Mutating a minibinder against a molybdopterin synthase subunit

The target is the molybdopterin synthase sulfur carrier subunit from unclassified Candidatus Bathyarchaeota.

Target sequence: MINVTVKFFTTLREITGTRERTIEIGEETMVEEVLDKLREEYGKAFEEYVYEKDGKQLSSGLQFLVDGRNIFTISGQKTKLSQNSVLAIIPPIEGGFTA

Starting binder sequence: SLEKEIEEFIDFYEKNIQNPKYRKKIFKEMMRLLMKIAKDPELAKKYAEKLIKIFMGLMKFAKSEDIDPDYREMLFLLIMDLFLGLANQ

Backbone model:
Amino acid sequence: MINVTVKFFTTLREITGTRERTIEIGEETMVEEVLDKLREEYGKAFEEYVYEKDGKQLSSGLQFLVDGRNIFTISGQKTKLSQNSVLAIIPPIEGGFTA
Amino acid sequence: SLEKEIEEFIDFYEKNIQNPKYRKKIFKEMMRLLMKIAKDPELAKKYAEKLIKIFMGLMKFAKSEDIDPDYREMLFLLIMDLFLGLANQ
Repeated sequence: MINVTVKFFTTLREITGTRERTIEIGEETMVEEVLDKLREEYGKAFEEYVYEKDGKQLSSGLQFLVDGRNIFTISGQKTKLSQNSVLAIIPPIEGGFTA
Repeated sequence: SLEKEIEEFIDFYEKNIQNPKYRKKIFKEMMRLLMKIAKDPELAKKYAEKLIKIFMGLMKFAKSEDIDPDYREMLFLLIMDLFLGLANQ
């Protein structure tokens, strides 16, 4: 078992009720499995925000960082987590410049 | 194009950062661009040094301008991803 911290910002902080949460998981656990666990716990609001409509692909508007690195540059959803890993879920950002 | 958006942002930052009125706007636009540049390695490499420099300048004002802590932490995470990508080149 390893400990992983998940960080929530803005809308996800509202959906989950917390800025961060530490969970115990198996040693070979991937990001997708952590997100599945969170989906089950937090329900439809989390699912609709984090996943595409197919319930499988992650929303393209979000960024998922494991220990400061975007999972796009690692293994995507299959990225493995380590002891004391931090998974930060960055929500869509509306820019400061409007047309 | 994303490159044009980055160049326009850099110019806007240089001209307006000293005016407190625009700092939150600059902060948010930088975050938006960092989200997009994360998926474009060539542009990330080209602009990383300038954007990291802007981040350092912007952080001097973020502490004094009451920037939302969530946005401040998210900017830090996005810039660190950019920096680590550059360091691994």

Every structure and binding effect described here is a computed prediction, and nothing has been measured.

We begin with R to F at position 32, M to F at position 35 and D to W at position 70, which together are predicted to reduce affinity. In the binder's second helix, M35 lies against the target's L62, Q63, I90 and I93. In its fourth, D70 forms salt bridges with the target's R13 and R19. With the aromatic replacements, the binder docks differently: F32 meets target G68, F35 moves to the patch around L65, and W70 lands near Q63 and F97. That new packing apparently cannot repay what is lost, so we keep the starting design.

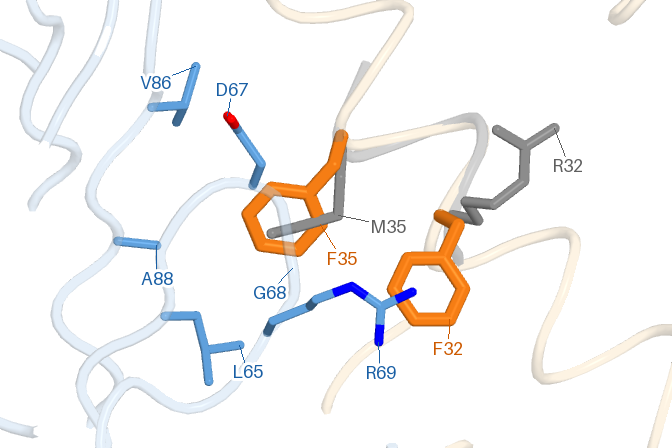
M to F at position 35 and R to F at position 32 near target L65, G68 and A88, with the old binder laid onto the new pose, old side chains gray, new ones orange and target residues blue. In every panel, a dashed line is a polar contact in that particular model; the text goes by what most predictions agree on, which may be fewer bonds.

Next come D to P at position 70, L to F at position 77 and N to H at position 88, all in the fourth helix. The modelled interface is plausibly far less stable. No reliable pose emerges, so we reason from the old contacts. Proline cannot pair with the target's arginines, and phenylalanine may crowd the spot where L77 meets target F9 and I90.

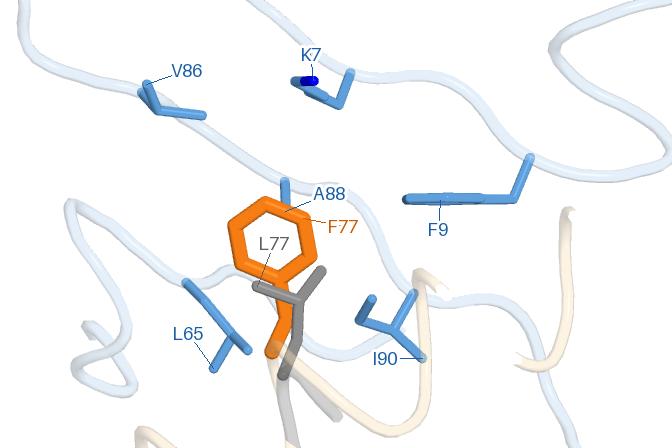
L to F at position 77, beside target F9, L65 and I90.

With M to Q at position 35, A to F at position 38 and D to L at position 81, the binder is expected to grip far worse. Its placement becomes uncertain. Leucine gives up D81's salt bridge to target R69 and hydrogen bond to the N70 backbone, while a large ring replaces an alanine that just grazes the target. We cannot separate these effects from the change at 35.

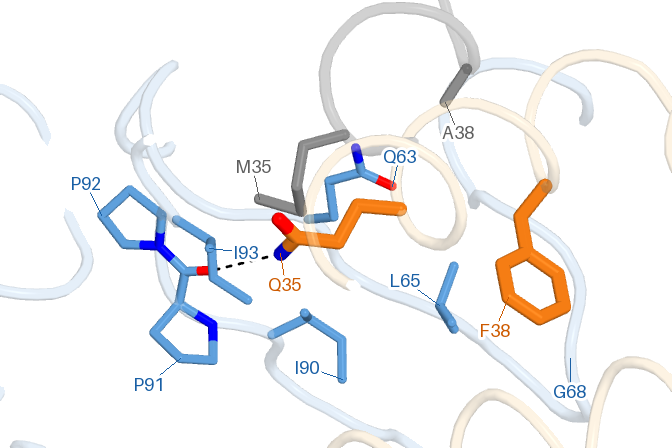
M to Q at position 35 and A to F at position 38, near target Q63, I90 and I93.

Changing E to K at position 73, L to A at position 77 and D to L at position 81 is predicted to reduce affinity sharply. Again there is no dependable pose. Binder E73 pairs with target K7 and R19, which could repel a lysine. Alanine also removes most of L77's hydrophobic surface, and the acid at 81 is gone.

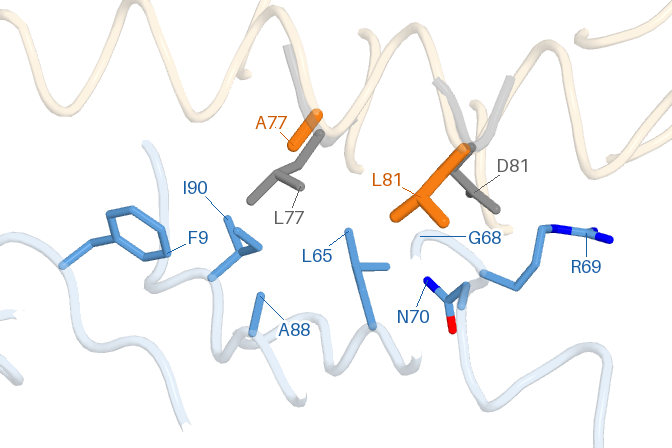
D to L at position 81 and L to A at position 77, laid onto the earlier pose near target F9, R69 and I90.

After D to K at position 70, E to D at position 73 and L to V at position 77, the computed interface is plausibly much less stable. The binder finds no convincing position. Lysine would bring positive charge toward target R13 and R19, and the shorter aspartate and valine may fall short of their partners.

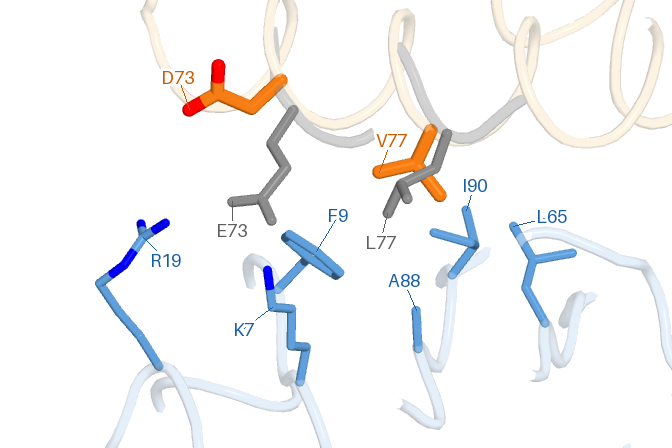
L to V at position 77 and E to D at position 73, laid onto the earlier pose near target K7, F9 and R19.

With E to R at position 29, Y to S at position 71 and L to F at position 84, the modelled binder grips worse. Position 29 makes no lasting contact either way. F84 adds target G68 to its contact with R69, but serine loses Y71's packing against target T10, and binder D70 loses its hydrogen bond there. Loosening around T10 may outweigh the gain.

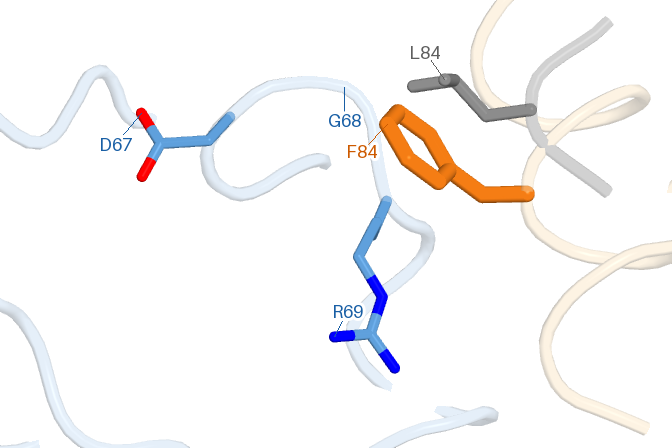
L to F at position 84, beside target D67, G68 and R69.

Now take K to E at position 24, M to Q at position 35 and L to H at position 84. Compared with the starting design, these are predicted to enhance affinity. Position 24 stays clear of the target, and H84 rests on target R69 as leucine did. Q35 hydrogen-bonds to target Q63 and to the backbone of P91 and I93. An amide can satisfy backbone groups that methionine's side chain mostly just covers, which makes it a likely contributor, although it also appeared in an earlier losing combination. These mutations carry forward as the best design so far.

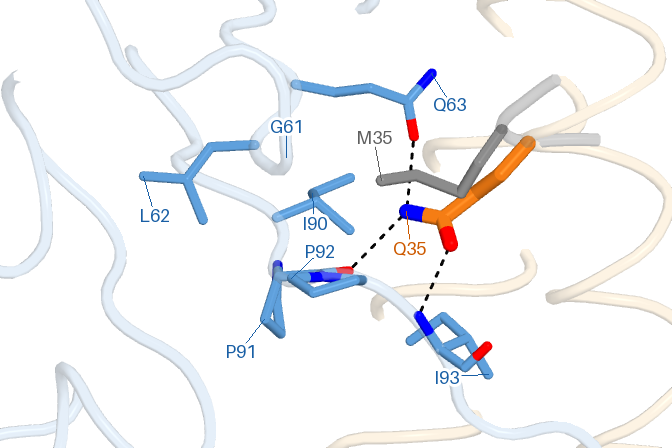
M to Q at position 35, among target Q63, P91, P92 and I93.

The predicted interface after K to L at position 28, M to H at position 31 and L to I at position 78 is plausibly far less stable. In the best design so far, these residues touch target G95, I93 and I90, respectively. The variant has no trustworthy pose, perhaps because polar histidine suits I93 poorly, or because isoleucine's branching disturbs the fit at I90.

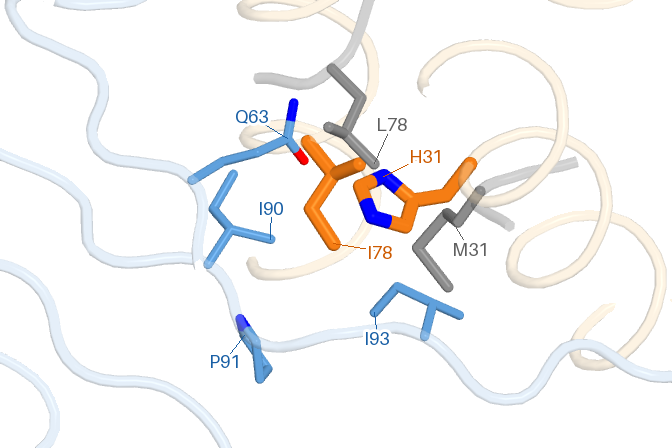
L to I at position 78 and M to H at position 31, laid onto the earlier pose near target I90 and I93.

With A to Q at position 38, D to N at position 70 and E to F at position 73, we expect a far worse grip. Q38 gains a hydrogen bond to target N70, but both acids are neutralized. The binder's new N70 only brushes target F9 and R13, and F73 touches K7 without the salt bridge. Charge appears to matter here, though binder L77 and L78 also lose contact with target I90.

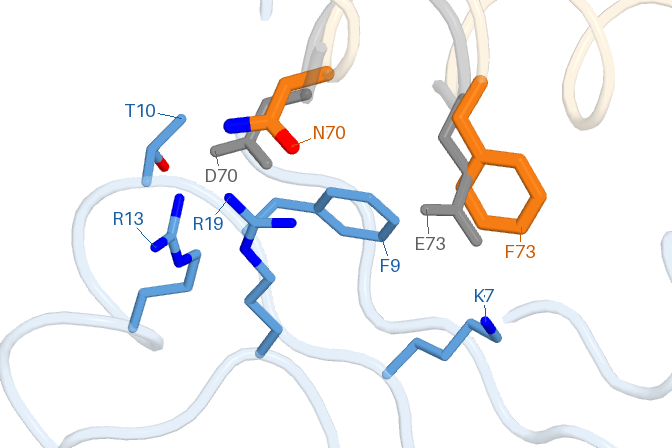
D to N at position 70 and E to F at position 73, facing target K7, F9, R13 and R19.

Changing K to P at position 25, L to F at position 78 and M to I at position 80 is predicted to weaken binding greatly. The original residues contact the target's tail at G96 and F97, its I90, and its G68, respectively. No clear pose remains. Proline may distort the second helix, and phenylalanine may be too bulky beside I90.

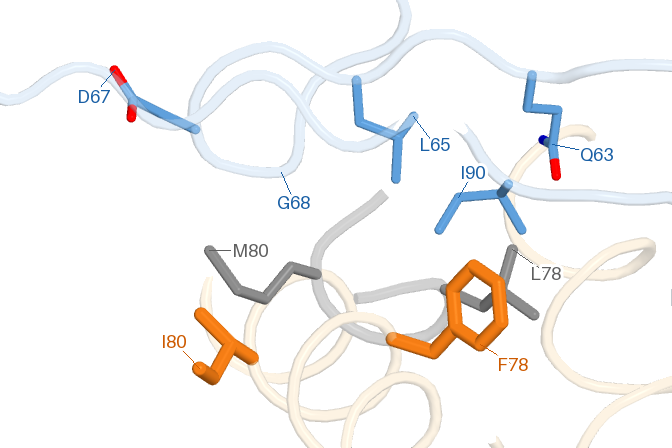
L to F at position 78 and M to I at position 80, near target L65, G68 and I90.

After F to L at position 9, E to R at position 29 and E to A at position 73, the modelled interface is plausibly less stable. The binder's F9, in its first helix, and E29 both lie against target F97, and neither replacement keeps that contact. A73 still touches the target's own F9 but cannot pair with K7. The design thus seems to loosen in separate places.

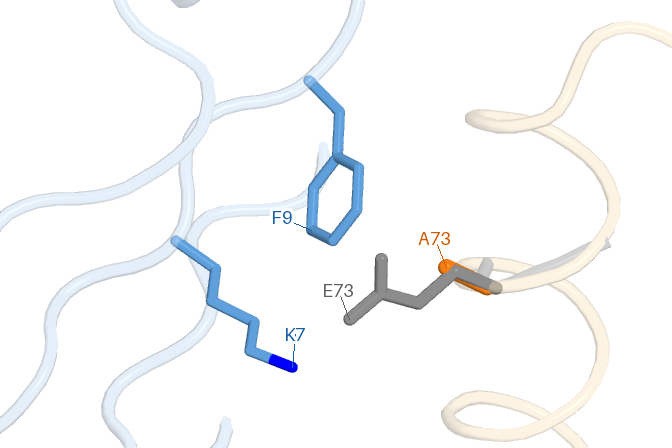
E to A at position 73, beside target K7 and F9.

With E to L at position 29, E to W at position 73 and D to W at position 81, the binder is predicted to grip far worse. All the new side chains pack against the target. Yet the hydrogen bonds from 29 and 81 to the backbone of target G96 and N70 disappear, as does the salt bridge from 73 to K7. Bulk seems a poor substitute for these polar contacts.

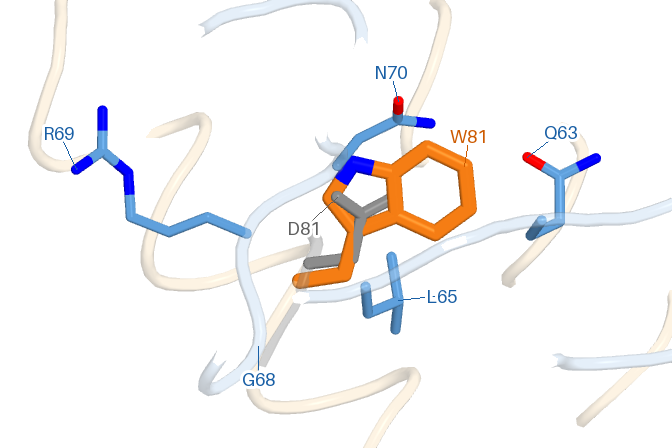
D to W at position 81, among target Q63, L65, G68 and N70.

Changing K to I at position 28, M to I at position 31 and D to E at position 70 is predicted to enhance affinity over the best design so far. I28 adds target I93 to its contact with G95, and I31 stays on I93, giving that residue hydrophobic company. E70 loses the salt bridge to target R19 but keeps R13 and the T10 backbone hydrogen bond, and now packs against both residues. Either the packing or the longer acid could be responsible. We carry all these mutations forward.

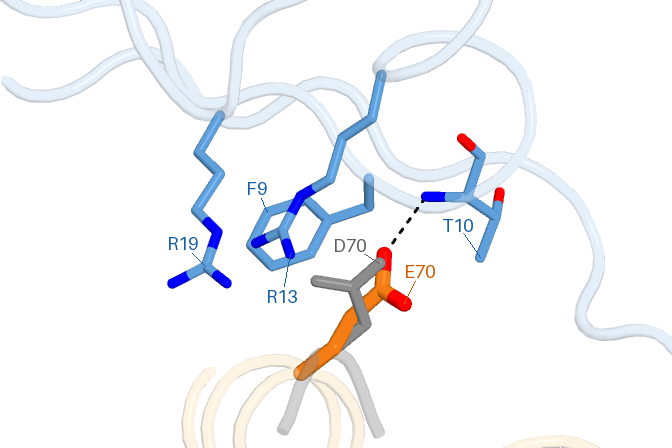
D to E at position 70, with target F9, T10, R13 and R19.

The computed interface after F to L at position 27, F to Y at position 55 and L to H at position 75 is plausibly much less stable. None of these helical positions holds the target before or after, so direct contacts do not explain it. The binder's own packing may be disturbed.

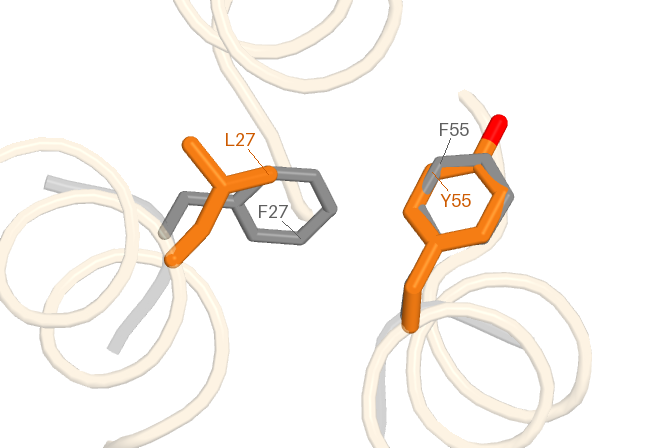
F to L at position 27 and F to Y at position 55, with no target residue close enough to draw.

With Q to E at position 18, F to M at position 61 and A to L at position 87, the expected grip is worse. These sites, in a loop and the third and fourth helices, also lack steady target contacts. Binder I28 and E29 lose contacts with target G95 and F97, which suggests an indirect effect.

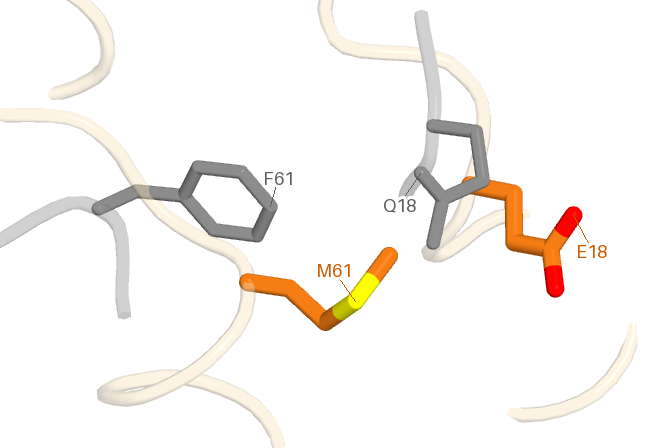
Q to E at position 18 and F to M at position 61, with no target residue near enough to show.

Changing E to D at position 29, E to K at position 70 and N to S at position 88 is predicted to reduce affinity substantially. The shorter D29 no longer reaches target F97, and S88 loses only glancing contacts. K70 still touches target T10 but gives up the hydrogen bond there and the salt bridge to R13, consistent with a preference for an acid.

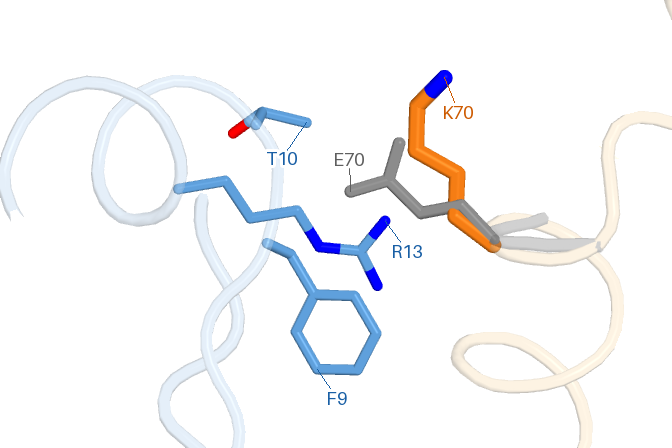
E to K at position 70, facing target F9, T10 and R13.

The best design overall therefore carries E24, I28, I31, Q35, E70 and H84. It is predicted to bind far better than the starting design, with a confidently modelled interface.

Final binder sequence: SLEKEIEEFIDFYEKNIQNPKYREKIFIEMIRLLQKIAKDPELAKKYAEKLIKIFMGLMKFAKSEDIDPEYREMLFLLIMDLFHGLANQ

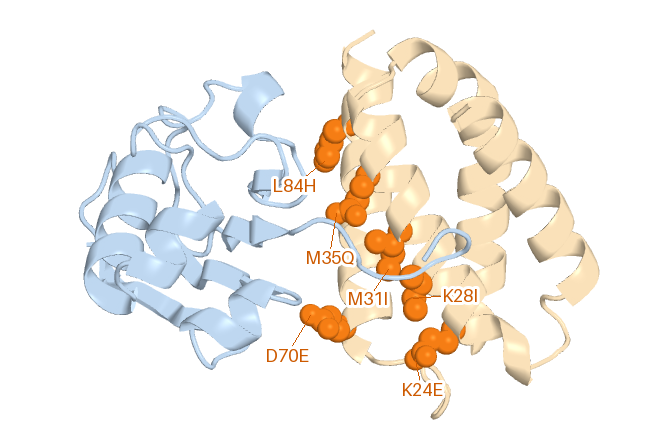
The final complex, with the target pale blue, the binder pale orange and side chains that differ from the start as orange spheres.

So what does this target want? Because mutations always came in groups, each preference is an inference. The predictions favor acids at binder positions 70 and 73, facing the basic patch around target R13, and aspartate at 81, beside the loop from G68 to N70. They favor glutamine at 35 for hydrogen bonds to target Q63 and nearby backbone, isoleucines at 28 and 31 against I93, and M74 and L77 against target F9. Binder F9, F12 and E29 hold the target's F97. The predictions argue against reversing or removing the interface acids, trading polar contacts for large aromatics, putting proline in the contact helices, and altering hydrophobic residues that may support the binder's fold.